A binder for a surface that mixes charged and greasy groups has to solve two problems at once: covering nonpolar side chains, and replacing the water it strips from polar ones. One such surface lies on stage IV sporulation protein H from Myroides, approached here with a nanobody.

The target sequence, possibly a single domain, was: MTRYVILSVLFFAAVSCKKGEVQKEPFGLEGVMEDYHVLLEAVNHQDDKMYVVNFWATWCVPCVKELPDFVQLYNENKERTDFEMVLVSLDRARDFETKVKPFVTAHQLTPPVVVLADVKRMNEWIPAIHKSWSGAIPATAIYKNGKQVYFHEGILTYDELKKLTQ

The starting nanobody was: QVQLQESGGGLVQAGGSLRLSCAASGSISSIKGGGWYRQAPGKEREFVATIGFLGFTKYADSVKGRFTISRDNAKNTVYLQMNSLKPEDTAVYYCAVGLRLVPTGRDDFAYWGQGTQVTVSS

Predicted starting complex, target first:
Amino acid sequence: MTRYVILSVLFFAAVSCKKGEVQKEPFGLEGVMEDYHVLLEAVNHQDDKMYVVNFWATWCVPCVKELPDFVQLYNENKERTDFEMVLVSLDRARDFETKVKPFVTAHQLTPPVVVLADVKRMNEWIPAIHKSWSGAIPATAIYKNGKQVYFHEGILTYDELKKLTQ
Amino acid sequence: QVQLQESGGGLVQAGGSLRLSCAASGSISSIKGGGWYRQAPGKEREFVATIGFLGFTKYADSVKGRFTISRDNAKNTVYLQMNSLKPEDTAVYYCAVGLRLVPTGRDDFAYWGQGTQVTVSS
Repeated sequence: MTRYVILSVLFFAAVSCKKGEVQKEPFGLEGVMEDYHVLLEAVNHQDDKMYVVNFWATWCVPCVKELPDFVQLYNENKERTDFEMVLVSLDRARDFETKVKPFVTAHQLTPPVVVLADVKRMNEWIPAIHKSWSGAIPATAIYKNGKQVYFHEGILTYDELKKLTQ
Repeated sequence: QVQLQESGGGLVQAGGSLRLSCAASGSISSIKGGGWYRQAPGKEREFVATIGFLGFTKYADSVKGRFTISRDNAKNTVYLQMNSLKPEDTAVYYCAVGLRLVPTGRDDFAYWGQGTQVTVSS
């Protein structure tokens, strides 16, 4: 009996070592998005997934205050197959290299980070995200199965986030 | 169910170029990210390039500046343009697609092609 168990363990270990892991990114920095429709298409899927979308900027003091709670929530849920988070910066595209990229590194923002630089269409995408949104940040939208199920303009605490994503 | 069909592999001299295509068919509405991996004989399958649903790309250091990943969502096709090919690029190239917006590892890819051989002669 022990001879079969030892052989099976060695075989499984060898197979696991050959699965070809992709080098993981240490932080979630993506890039600059010039077209808001790409964001909306990404979160409006009728699948079994929850999408947490946070709107922030490097110059937004209350946004910076709440970000650690979003990072904590993400890190606790990143193994879930039904959970996604995107941190959407409203910084200007010209500030990506000098402000956003260093900020992501310095604050270890592990969730995906994109800059939404579709400034000319703000009058379109602000109400498209939520009719009552003033455009003020921080703001958080949660989508589930192709529908927005939650929207909040203002800071969220970790406990509020945890209840919303359970 | 998603099926992936790679094409564009073959034999090429060092310094040459090839373009790989990966066409997806079947239940494709849930596909988000795409990627290319390769495996040389006796080696582990290694990362080459990824493209997320939002259009952002990542490359292995060994191919950066020589290879370009792209996608055509209307054709449900992911491409790999390979320029300045070297003998060390010789491998079976595998296309992969997954359900994550931003693929961060091999485990984020749910569907894999059968592979296409690329051979670069010196």

All structures and effects described here came from computation, with no experimental measurement. Residues are numbered sequentially along each chain, without an antibody numbering scheme. Every substitution was made in the nanobody, and each candidate was built on and compared with the best design so far, the incumbent.

At the outset, the nanobody's CDR1 met the target loop around H45 and D47, where K32 formed a salt bridge. CDR2 laid F53 and L54 against a target helix and F56 across E30 to M33 and V114, while K58 paired with target E30. CDR3 reached the strand bearing target E84.

The R100H/L101F candidate, altered in CDR3, underperformed badly in silico. Arginine had formed a salt bridge with target E84 and hydrogen bonds to the backbone of K78, R80 and F83; the shorter, mostly neutral histidine managed only a hydrogen bond to E84. F101 added contacts with target A42 and V43, but K58 lost its salt bridge. The extra nonpolar contact apparently did not repay the polar losses.

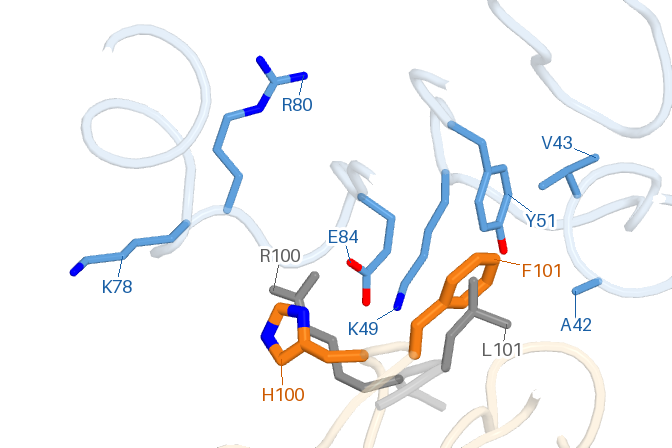
R100H/L101F near target Y51, K78, R80 and E84, with old side chains gray, new ones orange and target residues blue. Throughout, dashed lines are the polar contacts of just the one model drawn; some don't hold up in repeat predictions, and the text doesn't count them.

With K58L/L101R, computed binding fell steeply, and no reliable complex emerged. Leucine could not replace the lysine's salt bridge to target E30, and arginine put a charge where L101 had rested against target Y51 and E84. Either might have been responsible.

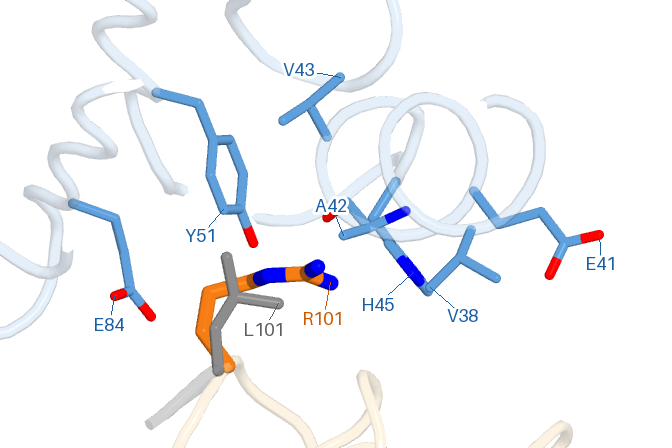
L101R near target Y51 and E84, with the variant laid onto the earlier pose.

F53E/F56Y, in CDR2, made the modelled interaction much weaker. E53 gained a hydrogen bond to target H45, but the nanobody shifted and K58 parted from target E30. Y56 touched only target E30 and G31, giving up V32, M33 and V114, perhaps because its hydroxyl suited that nonpolar patch poorly.

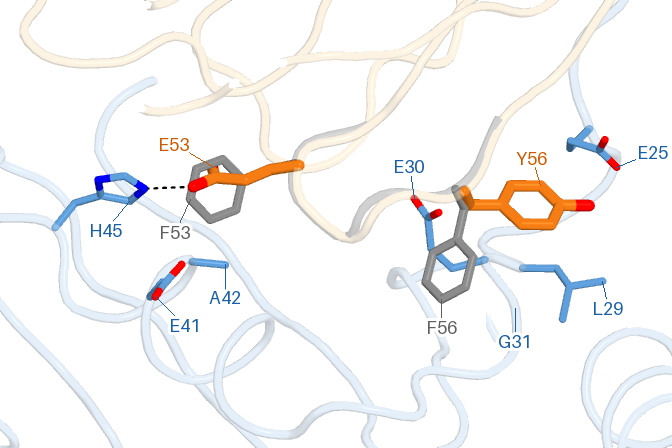
F53E/F56Y near target E30, G31, A42 and H45, with the old binder laid onto the new pose.

F56W/R106T was predicted to diminish binding sharply. No dependable pose was found. Since R106 in CDR3 had only grazed target E21, suspicion fell on the tryptophan, which may have been too large for the phenylalanine's place.

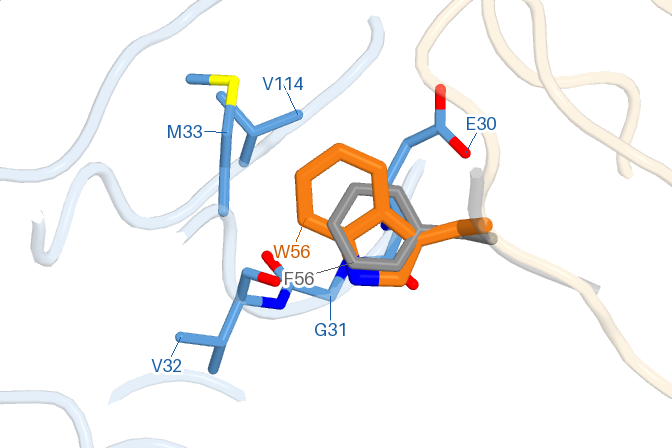
F56W beside target E30, G31, V32, M33 and V114.

For S29G/L54F/R100Q/V102L, the prediction was far weaker binding. F54 spread from target V38 onto M33, L39, A42, V86 and V114. Neutral Q100, however, merely brushed target K78 and E84, L102 kept target P112 but lost E30, and the K58 salt bridge broke. G29 gave up only a faint contact. A broader hydrophobic footprint thus failed to rescue a candidate stripped of its charge pairs.

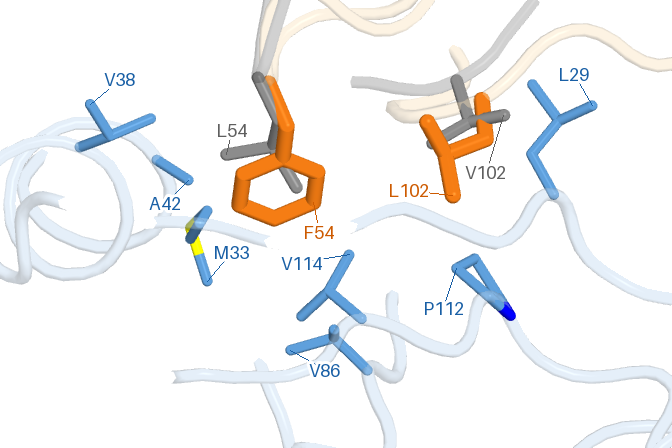
L54F and V102L among target M33, V38, V86, P112 and V114.

L54M/F56P sent computed binding far down. Methionine reached the same nonpolar target residues as F54 had, but proline retained only target E30 from the phenylalanine's broad footprint. The pose shifted and K58 again lost its partner. Losing the ring probably cost more than methionine supplied, although proline could also have strained the loop.

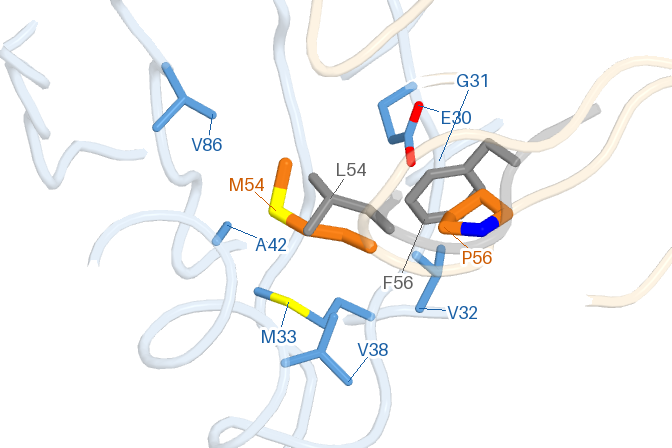
L54M/F56P near target E30, M33, V38 and V86.

F53E/R100K left predicted binding essentially unchanged, and the incumbent stayed. Lysine kept a hydrogen bond to the backbone of target K78 but not the E84 salt bridge, and L54 left target V38. New hydrogen bonds, from E53 to target H45 and from nanobody D61 to target Q23, may have compensated. Because E53 was tolerated here, tyrosine became the likelier culprit in F53E/F56Y.

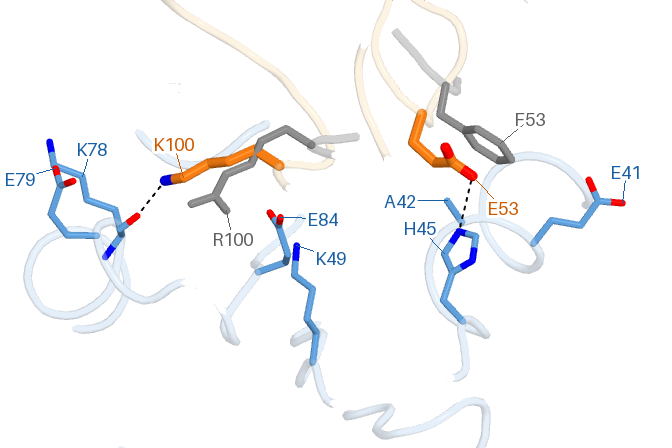
F53E/R100K near target A42, H45, K78 and E84.

S29W/F56L/R100P/L101R underperformed by a wide margin in silico and yielded no credible pose. It removed the ring at 56, the hydrogen-bond donors at 100 and the nonpolar side chain at 101, while adding bulk to CDR1. No single cause could be separated.

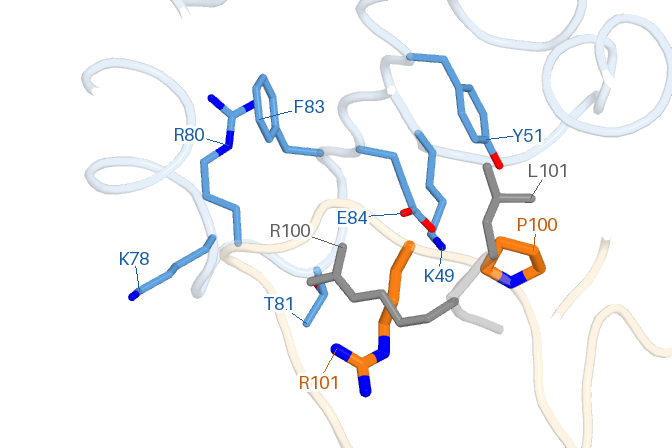
R100P and L101R near target Y51, R80, F83 and E84, with the variant laid onto the earlier pose.

S29R/T104R was predicted to boost binding and became the incumbent. Both original residues had made only glancing contacts, S29 in CDR1 with target H45 and T104 in CDR3 with target V22 and K24. R29 now made a backbone hydrogen bond with target H45, R104 bonded to the backbone of target T110, and R106 settled against target E21. The pair seemed to add polar contacts at the rim while sparing the centre.

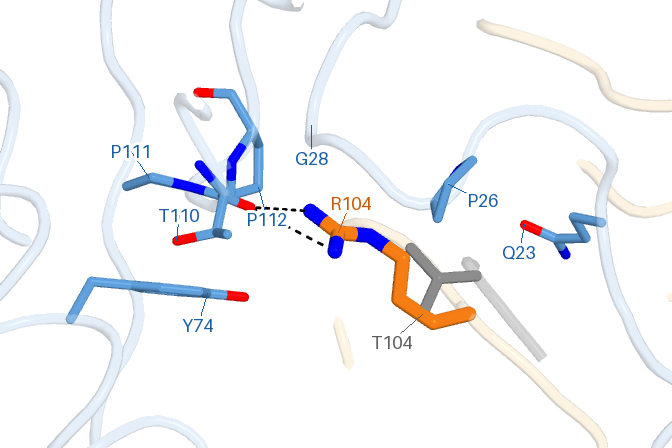
T104R near target T110, P111 and P112.

With F53G/L99P, the modelled interaction grew stronger, and both substitutions were carried forward. Glycine surrendered the ring's contacts with target E41 and H45 and scarcely reached A42, while nanobody K32 gained a hydrogen bond to the A42 backbone. P99 preserved the backbone hydrogen bond to target K49 and may have stiffened CDR3. Several packing contacts disappeared elsewhere, so the contacts alone did not explain the gain.

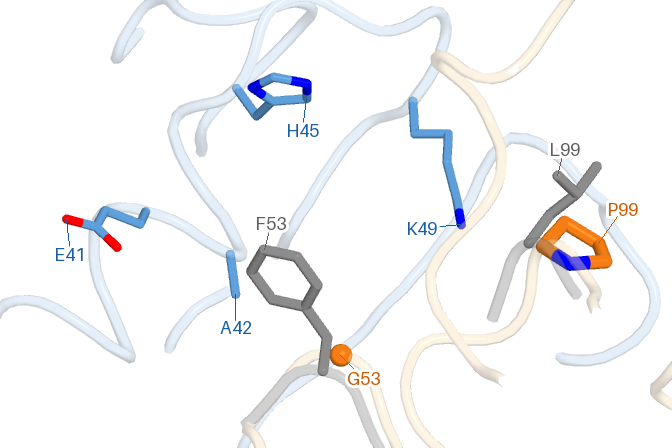
F53G/L99P near target E41, A42, H45 and K49.

I28V/G34M/G53F/L101I outperformed the incumbent in silico and replaced it. In a shifted pose, V28 met target H45 and D47, where isoleucine had made no steady contact, and the restored F53 covered target A42 and H45. I101 kept the backbone hydrogen bond to target E84 and recovered contact with Y51, while P99 reached target T81. Position 34 had no steady target contact before or after. Closer packing at several points was a plausible cause, though no one substitution could be credited.

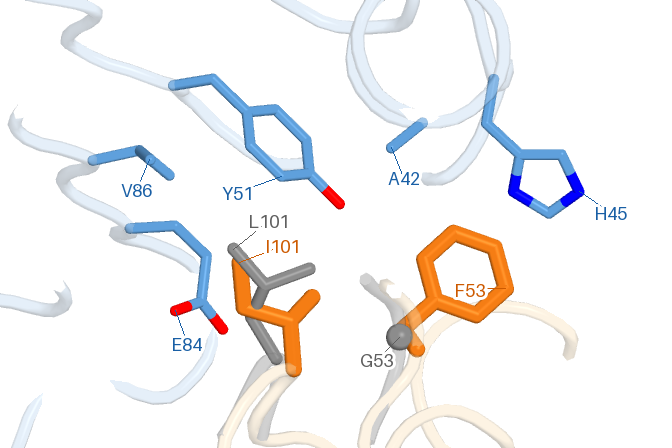
G53F and L101I near target A42, H45, Y51 and E84.

L54I/R100H/I101Y/R104D was predicted to bind far more weakly, and it docked differently. I54 found a wider set of nonpolar neighbours, but CDR3 abandoned its partners: H100 lay against target F27, Y101 moved to target E30, and D104 held nothing steadily. Aspartate could not donate the hydrogen bond that arginine had offered the backbone of target T110.

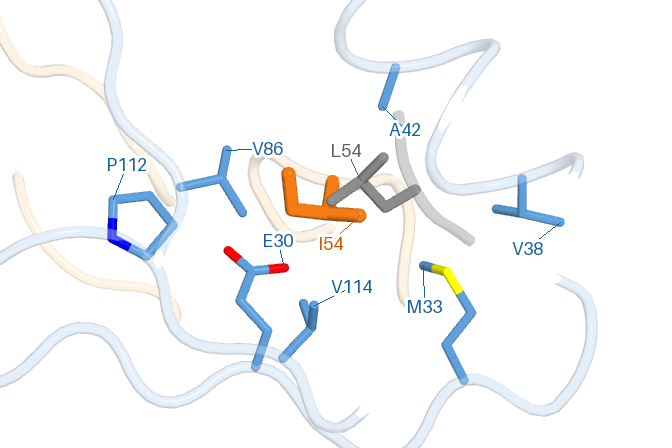
L54I among target E30, M33, A42, V86 and V114.

Computed binding dropped heavily with I101F/G105Y. F101 retained the isoleucine's contacts and added target A42 and V86, while Y105 only skimmed target E21 to Q23, much as glycine had skimmed K24. These contacts did not account for the loss. The ring might have crowded the site, or replacing glycine might have distorted CDR3.

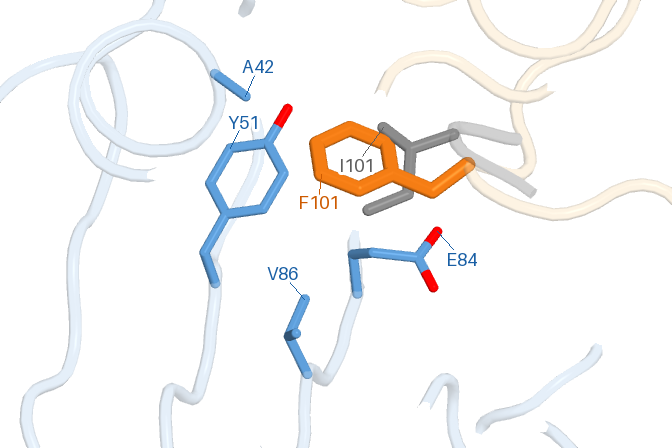
I101F among target A42, Y51, E84 and V86.

F56I/I101P weakened the modelled interaction severely, leaving no trustworthy pose. Isoleucine lacked the flat face that F56 had presented to the target. Proline had no amide hydrogen, which may have ended the backbone bond between position 101 and target E84.

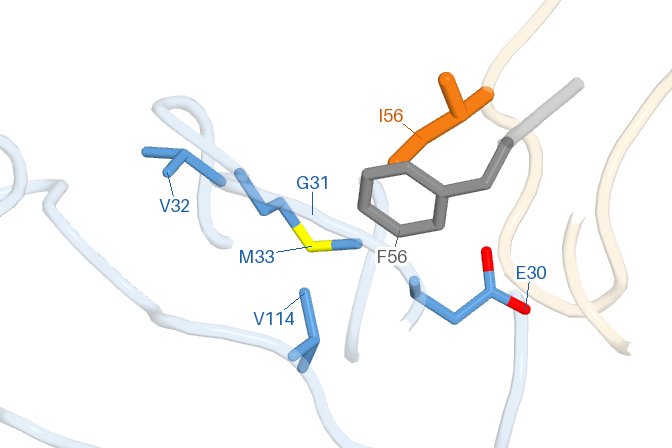
F56I beside target E30, G31, V32, M33 and V114.

V28I/R29G/F56E/V102A was predicted to diminish binding, plainly but not drastically. In the incumbent, R29 had come to form a salt bridge with target D48; glycine erased it, and I28 only grazed target H45. As the pose shifted, E56 touched target L29, E30 and V114 but lost G31 to M33, and brought a negative charge beside E30. A new backbone hydrogen bond from A102 to target E84 may have softened the loss.

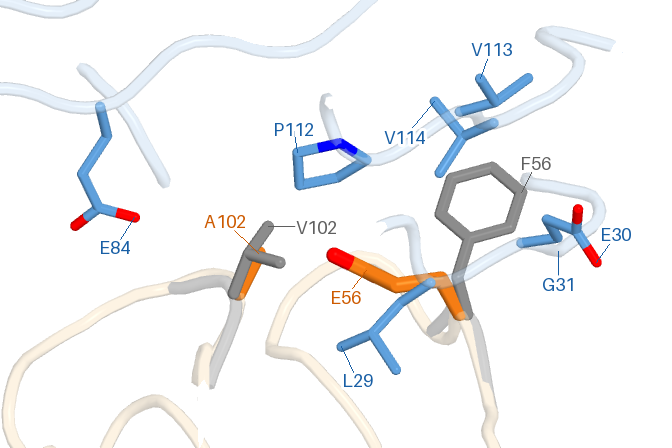
F56E and V102A near target L29, E30, E84 and V114, with the old binder laid onto the new pose.

The F56M/R100Q candidate fell far below the incumbent in silico, and its position on the target was unresolved. A flexible chain replaced the ring over target E30 to M33, and a neutral amide replaced the charge paired with target E84. Both contacts were probably weakened together.

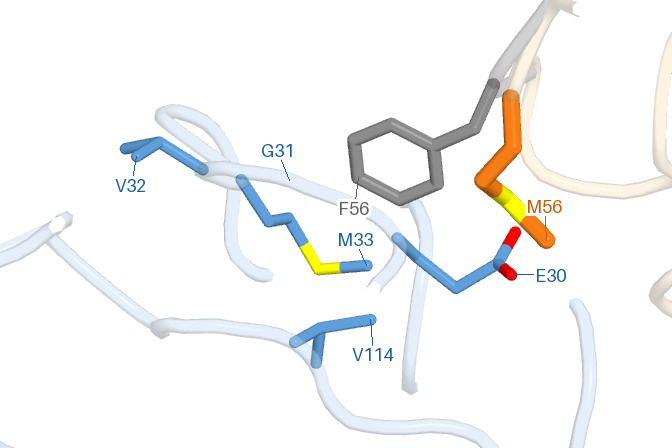
F56M beside target E30 to M33 and V114, with the variant laid onto the earlier pose.

P99E/R100Q/I101F/P103Q brought computed binding down sharply. E99 kept the backbone bond to target K49 but lost T81, and Q100 exchanged the arginine's network for a hydrogen bond to the target K78 backbone. F101 added target V86, and Q103 brushed target V22. The pose shifted, and although nanobody D61 paired with target K24, CDR1 lost the R29 salt bridge and the K32 hydrogen bond to target H45. Changes in one loop had apparently loosened another.

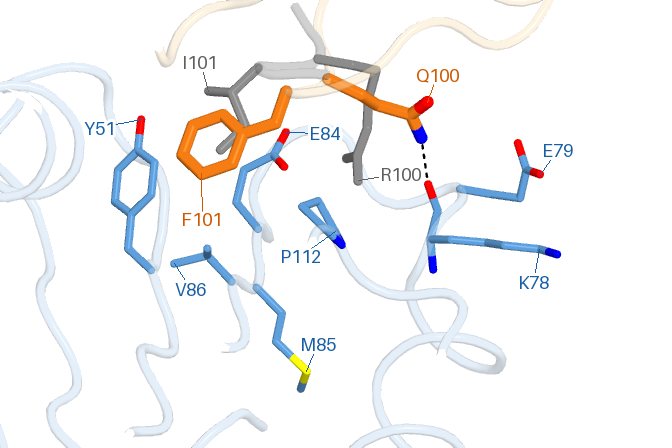
R100Q and I101F near target Y51, K78, E84 and V86.

L54S/F56Y was predicted to bind much more weakly, with no convincing complex. Serine removed the leucine's cover over target M33 and V38, and tyrosine added another hydroxyl nearby, presumably making CDR2 too polar for this patch.

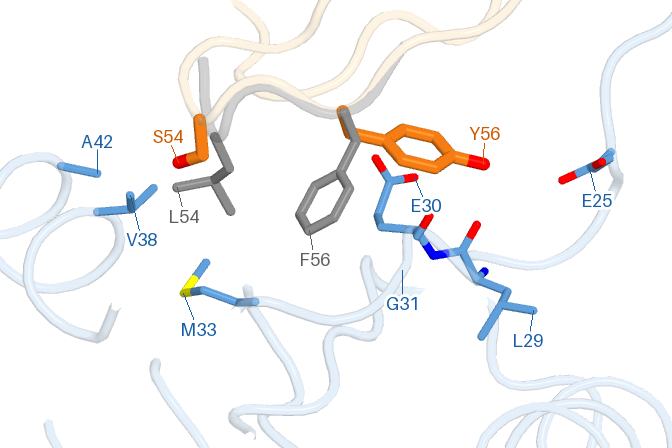
L54S/F56Y near target E30, G31, M33 and V38, with the variant laid onto the earlier pose.

The best design overall therefore came from I28V/G34M/G53F/L101I. Relative to the start it carried I28V/S29R/G34M/L99P/L101I/T104R, and it was predicted to bind far more tightly, through a confidently modelled interface.

Its sequence was: QVQLQESGGGLVQAGGSLRLSCAASGSVRSIKGMGWYRQAPGKEREFVATIGFLGFTKYADSVKGRFTISRDNAKNTVYLQMNSLKPEDTAVYYCAVGPRIVPRGRDDFAYWGQGTQVTVSS

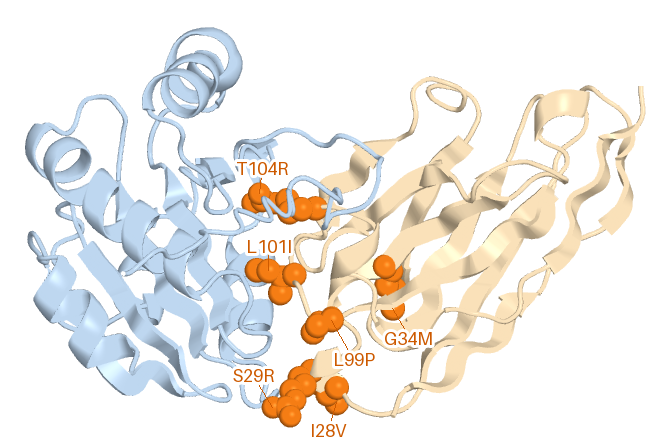
The final complex, with the target pale blue, the nanobody pale orange and side chains that differ from the start as orange spheres.

The predictions favored a nonpolar centre edged by positive side chains. The centre called for phenylalanine at nanobody position 56, over target E30 to M33 and V114, supported by leucine at 54 and valine at 102. Position 101 suited leucine or isoleucine, resting on target Y51 and keeping its backbone bond to E84. Arginine at 100 tied together target E84 and the neighbouring backbone, and only lysine replaced it in a candidate that held level. Around these, the favored design paired K58 with target E30, K32 with D47, R29 with D48 and R104 with the T110 backbone, and included V28 and P99. Position 53 was comparatively permissive.

The predictions disfavored candidates that replaced F56, removed the positive charge at 100, or put an aromatic residue, arginine or proline at 101. Wider hydrophobic contact at 54 never made up for losses elsewhere. Because substitutions always came in groups, these preferences remained inferences from recurring patterns.